Minibinder mutations against a Streptococcus MutR-family regulator

The surface covered by the binder was a mostly helical face of a MutR-family positive transcriptional regulator from Streptococcus, possibly a single domain of the full protein. It combined aliphatic and aromatic side chains with several polar and acidic ones. All structures and binding effects described here were inferred by computation, and none was observed in an experiment.

Target sequence: MLLNGFLASIECEEFTNAYYFKGVIKEHFYKENETYFRIVYLWAEGLLDSKQGRVKEGQKKMEDAVRIFEMLGCNKSAEYYRKTTDA

Starting sequence of the 71-residue minibinder: SKISEETRKKRRQLPLVLYLAESQNPDLSEEIRKEYLKKAKKIAKSEEEYEIGKEKTERMLRLIFFGILNN

Predicted complex (target, then binder):
Amino acid sequence: MLLNGFLASIECEEFTNAYYFKGVIKEHFYKENETYFRIVYLWAEGLLDSKQGRVKEGQKKMEDAVRIFEMLGCNKSAEYYRKTTDA
Amino acid sequence: SKISEETRKKRRQLPLVLYLAESQNPDLSEEIRKEYLKKAKKIAKSEEEYEIGKEKTERMLRLIFFGILNN
Repeated sequence: MLLNGFLASIECEEFTNAYYFKGVIKEHFYKENETYFRIVYLWAEGLLDSKQGRVKEGQKKMEDAVRIFEMLGCNKSAEYYRKTTDA
Repeated sequence: SKISEETRKKRRQLPLVLYLAESQNPDLSEEIRKEYLKKAKKIAKSEEEYEIGKEKTERMLRLIFFGILNN
């Protein structure tokens, strides 16, 4: 799963690999829960930006993902990602 | 040109996490999941290294699948 590769690379701080998976996701991303995974992807981009020193931009993306979950009525998801963003 | 042991230890984390994630992939047969678990145990050079990778894997899988599992 390409999102596994992206997030695992970020968590392991292997940023060259993270950018590789980001590029592949842009070209070949397709899932039954595409809307949900696109929101998680936005949050993950924010995490990458933050770890690369782009803290304001990263925080913005992570907060935007949380707000999208709220707008969709996915309140458990919104709460979970908000807590993870603040941590 | 020498890579420190700390760098090698860090670099092993990515394949470890990916193998552990595949060992829990429900789209794979039990036989294939077990093979990934064996590969994960071979990558880690210590119990500490394995447990760190396991924690990262659990966090990653929660980040990806939380909404699907709780909605």

The binder's first helix lay over target residues A8, S9, C12, E13, E14 and N17. Its third helix ran from the target's N-terminal stretch across Y36, F37 and W43 to K76, S77, Y80 and Y81. Each round mutated the binder and compared the variant with the parent sequence, meaning the best design up to that point.

When it came to I64L, in round 1, predicted binding to the target got worse. I64, on the third helix, had packed against target L3, N4, L7 and F37, with its backbone hydrogen-bonded to Y36. The leucine variant could not be placed reliably. The two side chains are isomers, so shape may have mattered in this setting. The starting sequence remained the parent.

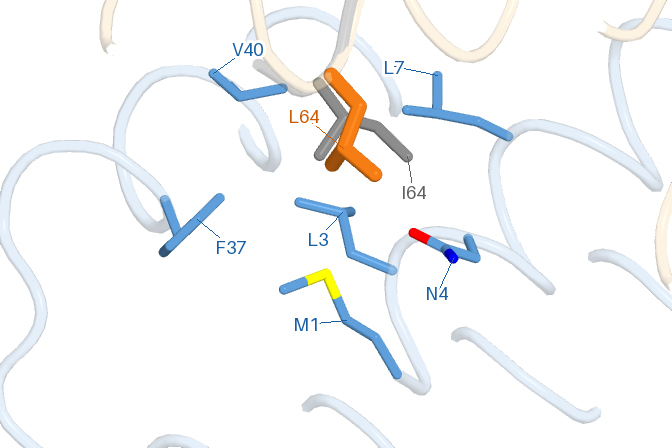
I64L beside target L3, N4, L7 and F37, with the old side chain in gray, the new one in orange and target residues in blue. Throughout, dashed lines are the polar contacts of just the one model drawn; a bond that most other predictions lack is treated as absent in the text.

The L14K mutant of round 2 looked like a step backward in the predictions and was dropped. L14, on the first helix, had nestled among target A8, S9, C12, E14 and N17, whereas lysine gave no dependable complex. Despite the nearby glutamate, the site seemed to suit leucine's branched, nonpolar tip.

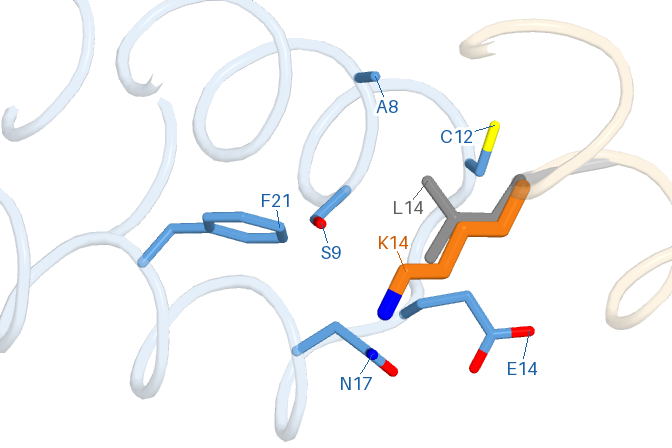
L14K, laid onto the parent's pose, near target A8, S9, C12, E14 and N17.

Following M60L in round 3, predicted binding was reduced. M60, on the third helix, had rested on target N4, L7 and A8, and the variant's position was uncertain. Leucine is also hydrophobic, so its particular branching may have fitted poorly here. The parent kept methionine.

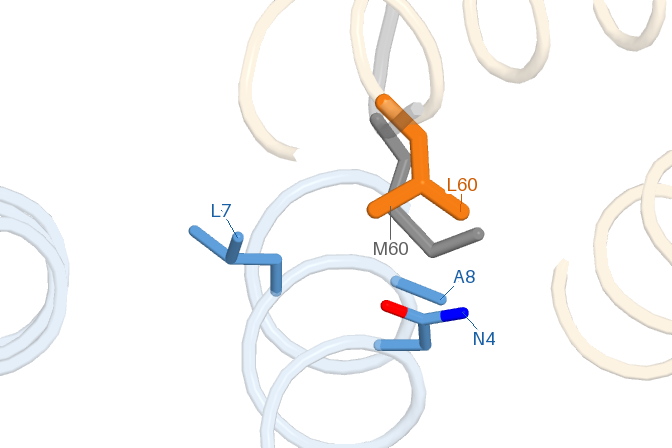
M60L with target N4, L7 and A8.

In round 4, the A21L and R62G variant showed weaker modelled binding and was discarded. A21, on the first helix, had only grazed target N4, and R62, on the third, had only grazed Y80. No trustworthy complex emerged, which such light contacts did not explain. Glycine can loosen a helix, but neither mutation was tested alone.

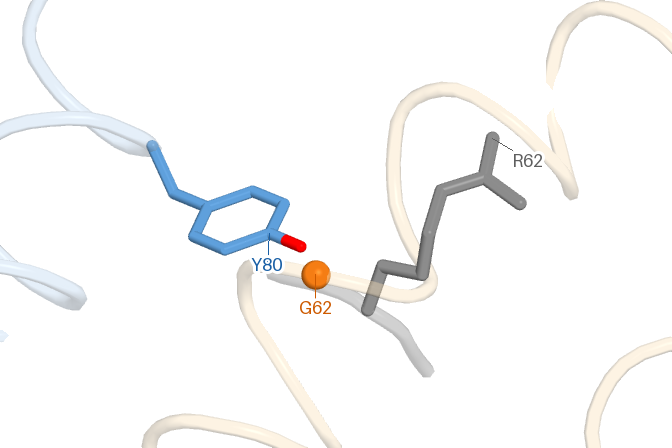
R62G next to target Y80.

For L14R with L18E, in round 5, the computed effect on binding was unfavorable. L14 had occupied its site around target A8 and C12, while L18, one turn along, had brushed N4, G5 and A8. The variant found no clear placement and was set aside. Two charges on a nonpolar helix face may have been costly to bury, though their separate effects were unknown.

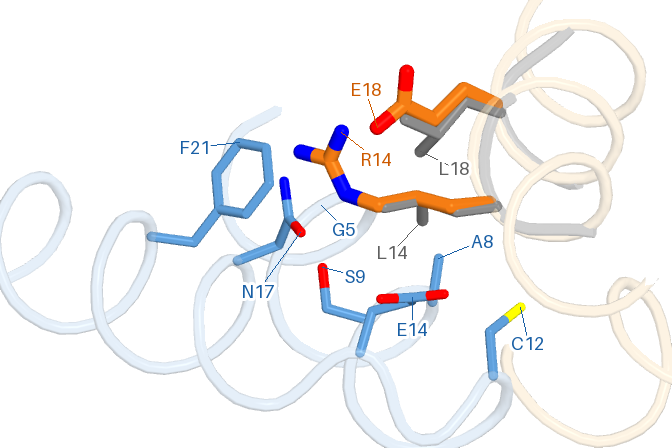
L14R and L18E, laid onto the parent's pose, near target G5, A8, C12, E14 and N17.

In the K10M variant of round 6, predicted recognition of the target was poorer. K10, on the first helix, had lain against target E13, and methionine left the binding arrangement unresolved. Losing a positive charge beside an acidic loop was a possible cause, although the two residues had formed no salt bridge. Lysine was retained.

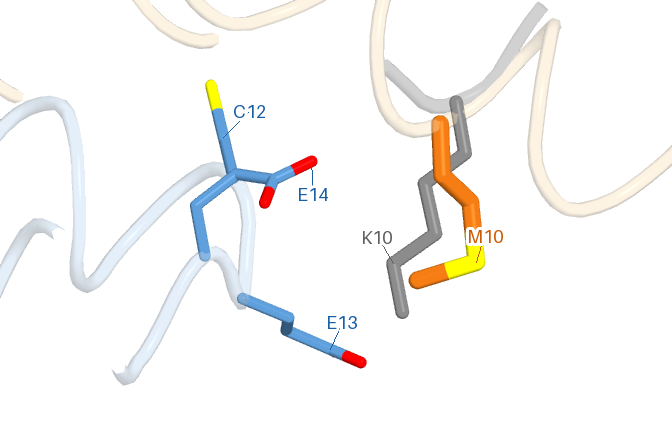
K10M beside target C12, E13 and E14.

As for L14I with K56W, in round 7, predicted binding got worse, and neither was kept. L14 had been well seated around target A8 and C12, while K56, on the third helix, had just reached E11 and C12. The pair could not be positioned with confidence. Either isoleucine's different branching or tryptophan's bulk beside an acidic residue could have been responsible.

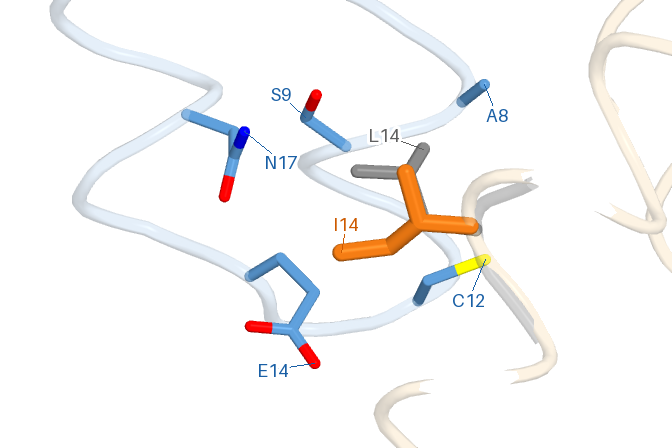
L14I, laid onto the parent's pose, with target A8, S9, C12, E14 and N17.

The L63I and G67P mutant of round 8 looked like a large improvement in the predictions and became the parent sequence. On the third helix, I63 preserved leucine's packing on target L7 and W43 and its backbone hydrogen bond to Y81. G67 had offered only a backbone hydrogen bond to target Y36. P67 gave that up and packed against Y36, V40, F69 and Y81.

Elsewhere, binder N71 came to rest on target Y36 and C74, while binder I64 lost its hydrogen bond to Y36 and binder I68 its packing there. A compact, nonpolar ring filling an aromatic hollow was a plausible source of the gain, but proline was never tested apart from L63I.

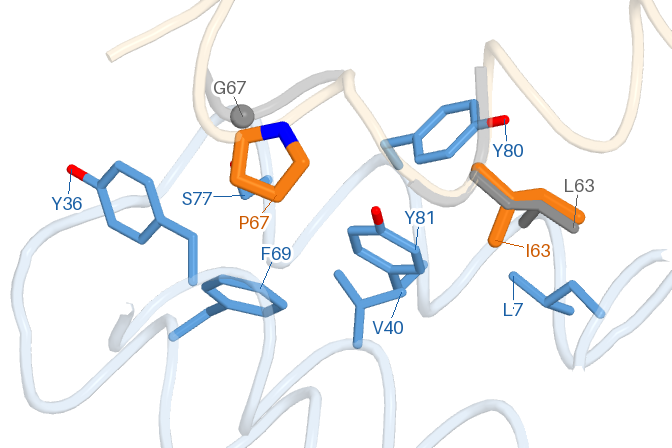
L63I and G67P among target L7, Y36, V40, F69 and Y81.

Following L14S in round 9, predicted binding was greatly reduced. In the new parent, L14 had packed on target A8, C12, E14 and N17, and with serine there was no convincing complex. The small polar side chain probably left uncovered the surface that leucine had buried. Leucine stayed.

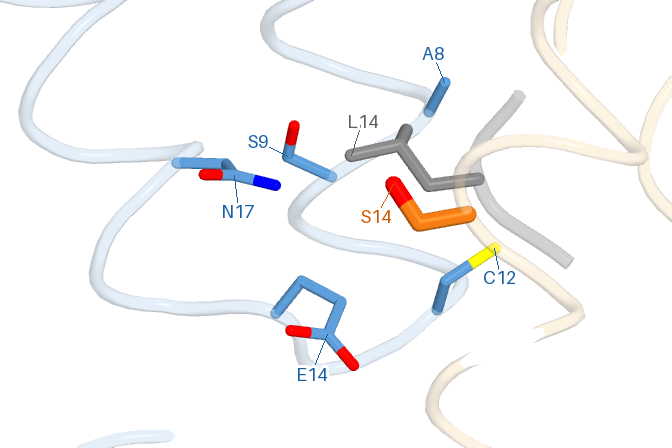
L14S with target A8, S9, C12, E14 and N17.

The F66G variant, in round 10, showed much weaker modelled binding and was discarded. F66, on the third helix, had lain across target K76, S77 and Y80, and the glycine variant had no dependable placement. Removing the ring presumably took away a broad packing surface, and glycine may also have weakened the helix.

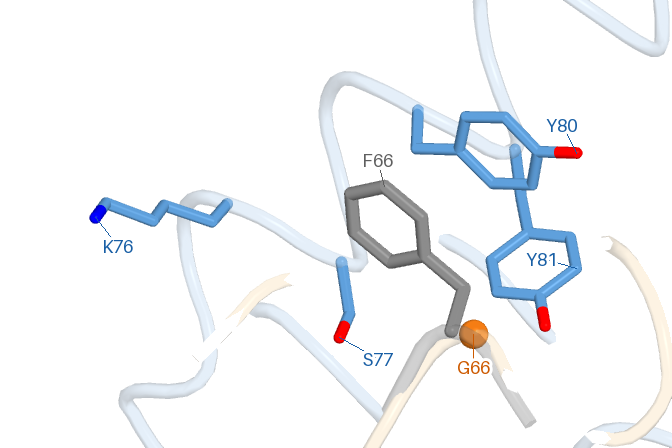
F66G, laid onto the parent's pose, near target K76, S77, Y80 and Y81.

For L18R, in round 11, the computed effect on binding was strongly unfavorable. L18 had by then been packing on target A8, while arginine left the complex poorly defined. A long, charged side chain probably sat badly against this small nonpolar patch. The parent was unchanged.

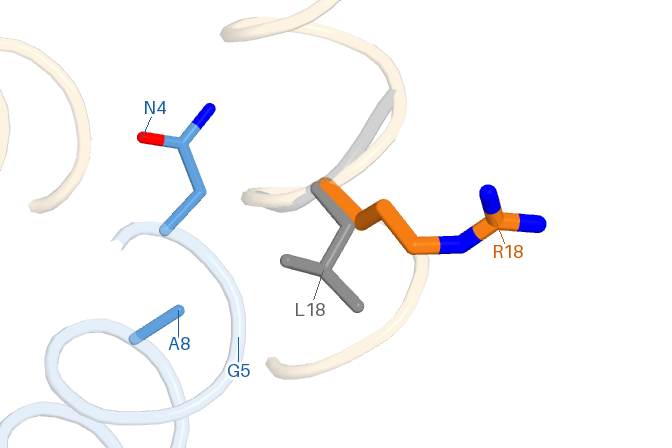
L18R, laid onto the parent's pose, near target N4, G5 and A8.

In round 12's P67H and N70Y variant, predicted recognition of the target was far poorer. P67 had filled the hollow formed by target Y36, V40, F69 and Y81, whereas N70, near the end of the same helix, had hardly met K76. No reliable arrangement was found, and both mutations were dropped. The larger, more polar histidine may not have fitted, but tyrosine could have contributed too.

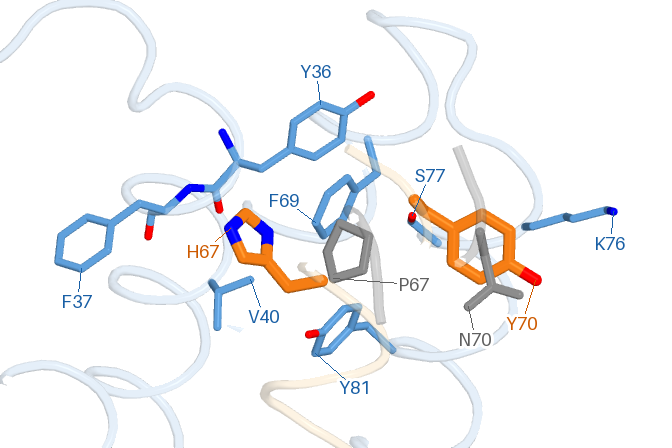
P67H and N70Y with target Y36, V40, F69, K76 and Y81.

When it came to N71E, in round 13, predicted binding got better, and the variant became the parent. N71, in the binder's C-terminal tail, had packed on target Y36 and C74 and hydrogen-bonded to S77. Glutamate kept these interactions, added packing on S77, and formed hydrogen bonds to the backbone of K76 and S77. Those residues lie at the start of a target helix, where exposed backbone NH groups commonly welcome a negative charge. The carboxylate probably acted as a helix cap.

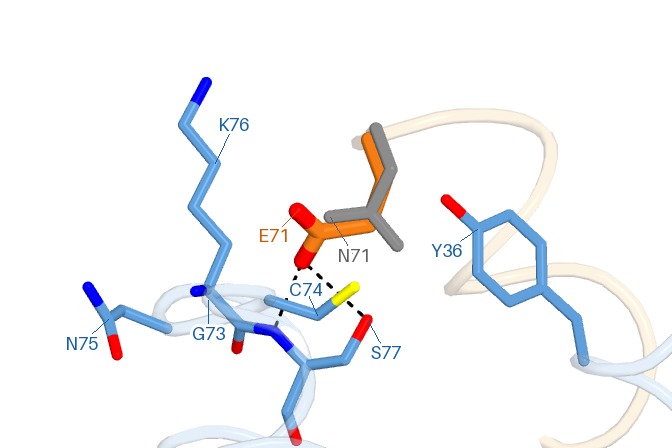
N71E beside target Y36, C74, N75, K76 and S77.

The Q13M and I64L mutant of round 14 looked like a step backward in the predictions and was not kept. On the first helix, M13 packed on target C12, which glutamine had only skimmed. L64 held isoleucine's contacts with target L3, N4, L7 and F37, but both it and binder F65 lost touch with M1. Meanwhile binder K56 gained a hydrogen bond to the backbone of target E11, and binder R59 packed against that glutamate. These mixed changes did not clearly explain the result.

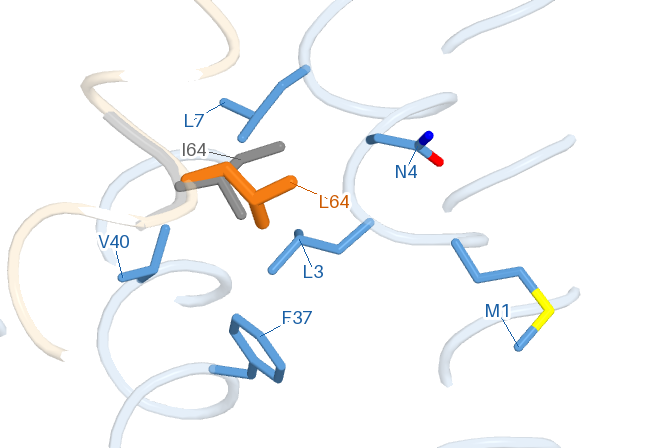
I64L with target M1, L3, N4, L7 and F37.

Following L14T with P67T in round 15, predicted binding was sharply reduced. L14 had covered the site around target A8 and C12, and P67 the hollow beside Y36 and Y81. The double mutant could not be confidently placed and was abandoned. Threonine brought a hydroxyl to both packing sites, and either change might have been enough.

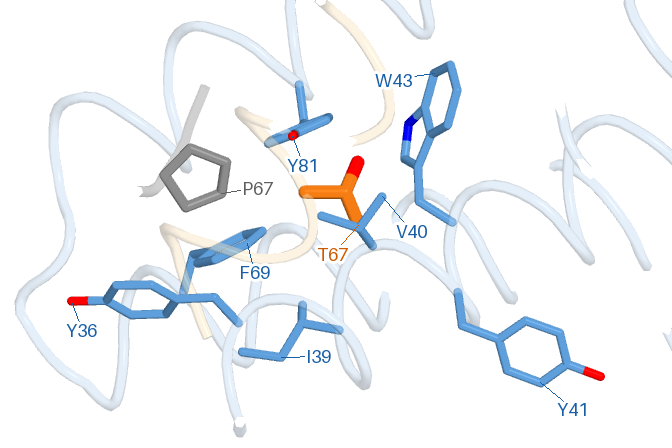
P67T, laid onto the parent's pose, near target Y36, V40, W43, F69 and Y81.

In round 16, the F66I and E71P variant showed much weaker modelled binding. F66 had covered target K76, S77 and Y80, and E71 had hydrogen-bonded to K76 and S77. The variant yielded no credible complex, so the parent stood. Isoleucine lacks a flat ring and proline lacks a carboxylate, but the cost of each could not be separated.

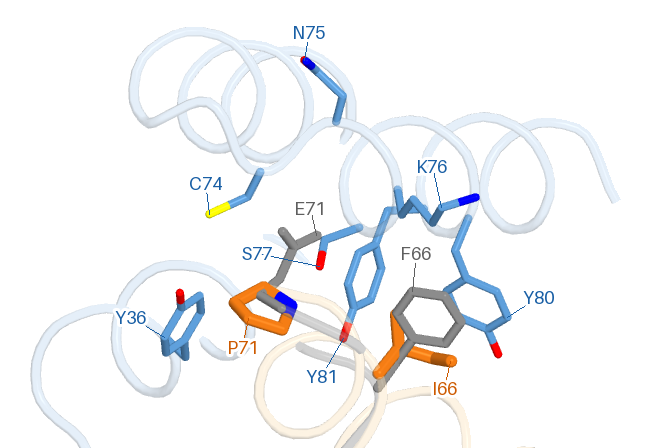
F66I and E71P with target Y36, C74, K76, S77 and Y80.

For M60V with I64L, in round 17, the computed effect on binding was favorable, and both entered the parent sequence. V60 kept methionine's contacts with target L7 and A8 and exchanged N4 for E11. L64 touched the same target residues as isoleucine had: M1, L3, N4, L7 and F37. Binder K56 and R59 gained packing on target E11, while binder L18 lost its packing on A8 and binder F65 on M1.

I64L had been in less favored variants in rounds 1 and 14, so its value may have depended on its neighbors. Positions 60 and 64 are a helical turn apart, and the smaller valine perhaps made room for leucine. M60V was not tested alone, leaving the credit with the pair.

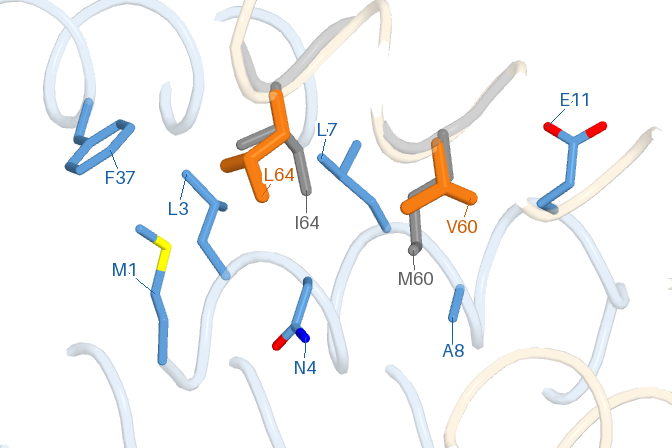
M60V and I64L with target M1, L3, N4, L7, A8, E11 and F37.

In round 18's L18I and R33Q variant, predicted recognition of the target was poorer, and the parent was retained. L18 had been only lightly touching target G5 and A8, and I18 packed on F21 instead. Position 33, on the second helix, made no lasting target contact as either arginine or glutamine. The contacts did not account for the decline.

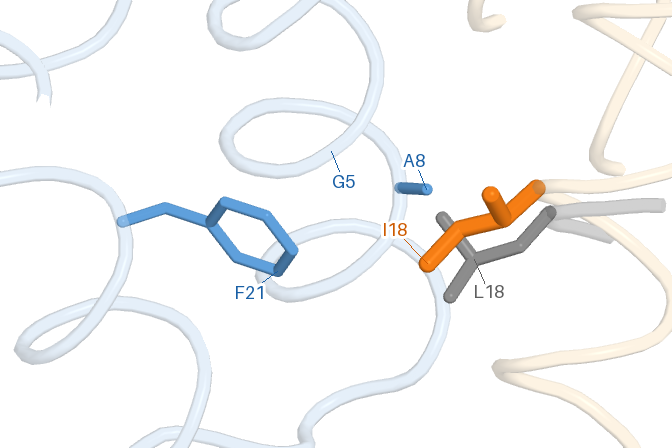
L18I near target G5, A8 and F21.

The best design overall came from round 17 and carried M60V, L63I, I64L, G67P and N71E. It was predicted to bind far better than the starting sequence, with a confidently modelled interface.

Final sequence: SKISEETRKKRRQLPLVLYLAESQNPDLSEEIRKEYLKKAKKIAKSEEEYEIGKEKTERVLRILFFPILNE

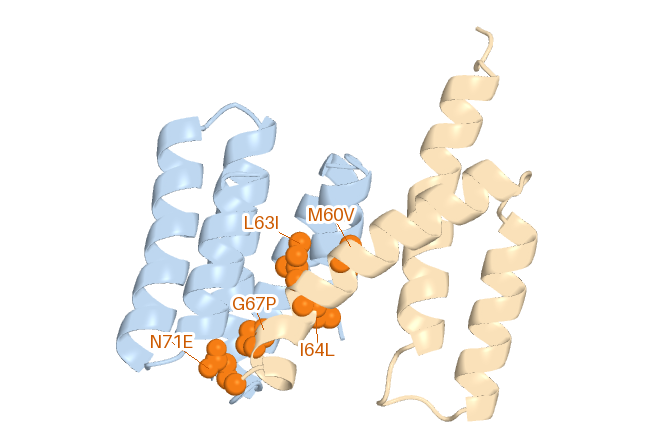
The whole final complex, with the target in pale blue, the binder in pale orange and the side chains that differ from the start as orange spheres.

Against this target, the predictions favored a hydrophobic third helix with closely matched side-chain shapes. Binder V60, I63 and L64 surrounded target L7, with F65 and I68 resting on target F37. The aromatic ring of binder F66 covered target K76, S77 and Y80, and the compact proline at 67 filled the hollow of target Y36, V40, F69 and Y81. On the first helix, leucine at 14 was favored over every variant that replaced it, and it shared the target's A8 and C12 patch with binder V17.

Polar groups were favored around this core: a glutamate at binder position 71 for the target helix beginning near K76 and S77, and binder K56 and R59 beside target E11, with R59 forming a salt bridge. The predictions argued against charged or small polar residues at binder position 14, arginine at 18, and losing the ring at 66. Methionine at 10 and leucine at 60 were also disfavored in the starting sequence, and replacements for P67 fared badly, though only in double mutants. Even conservative hydrophobic swaps were best judged together with their neighbors.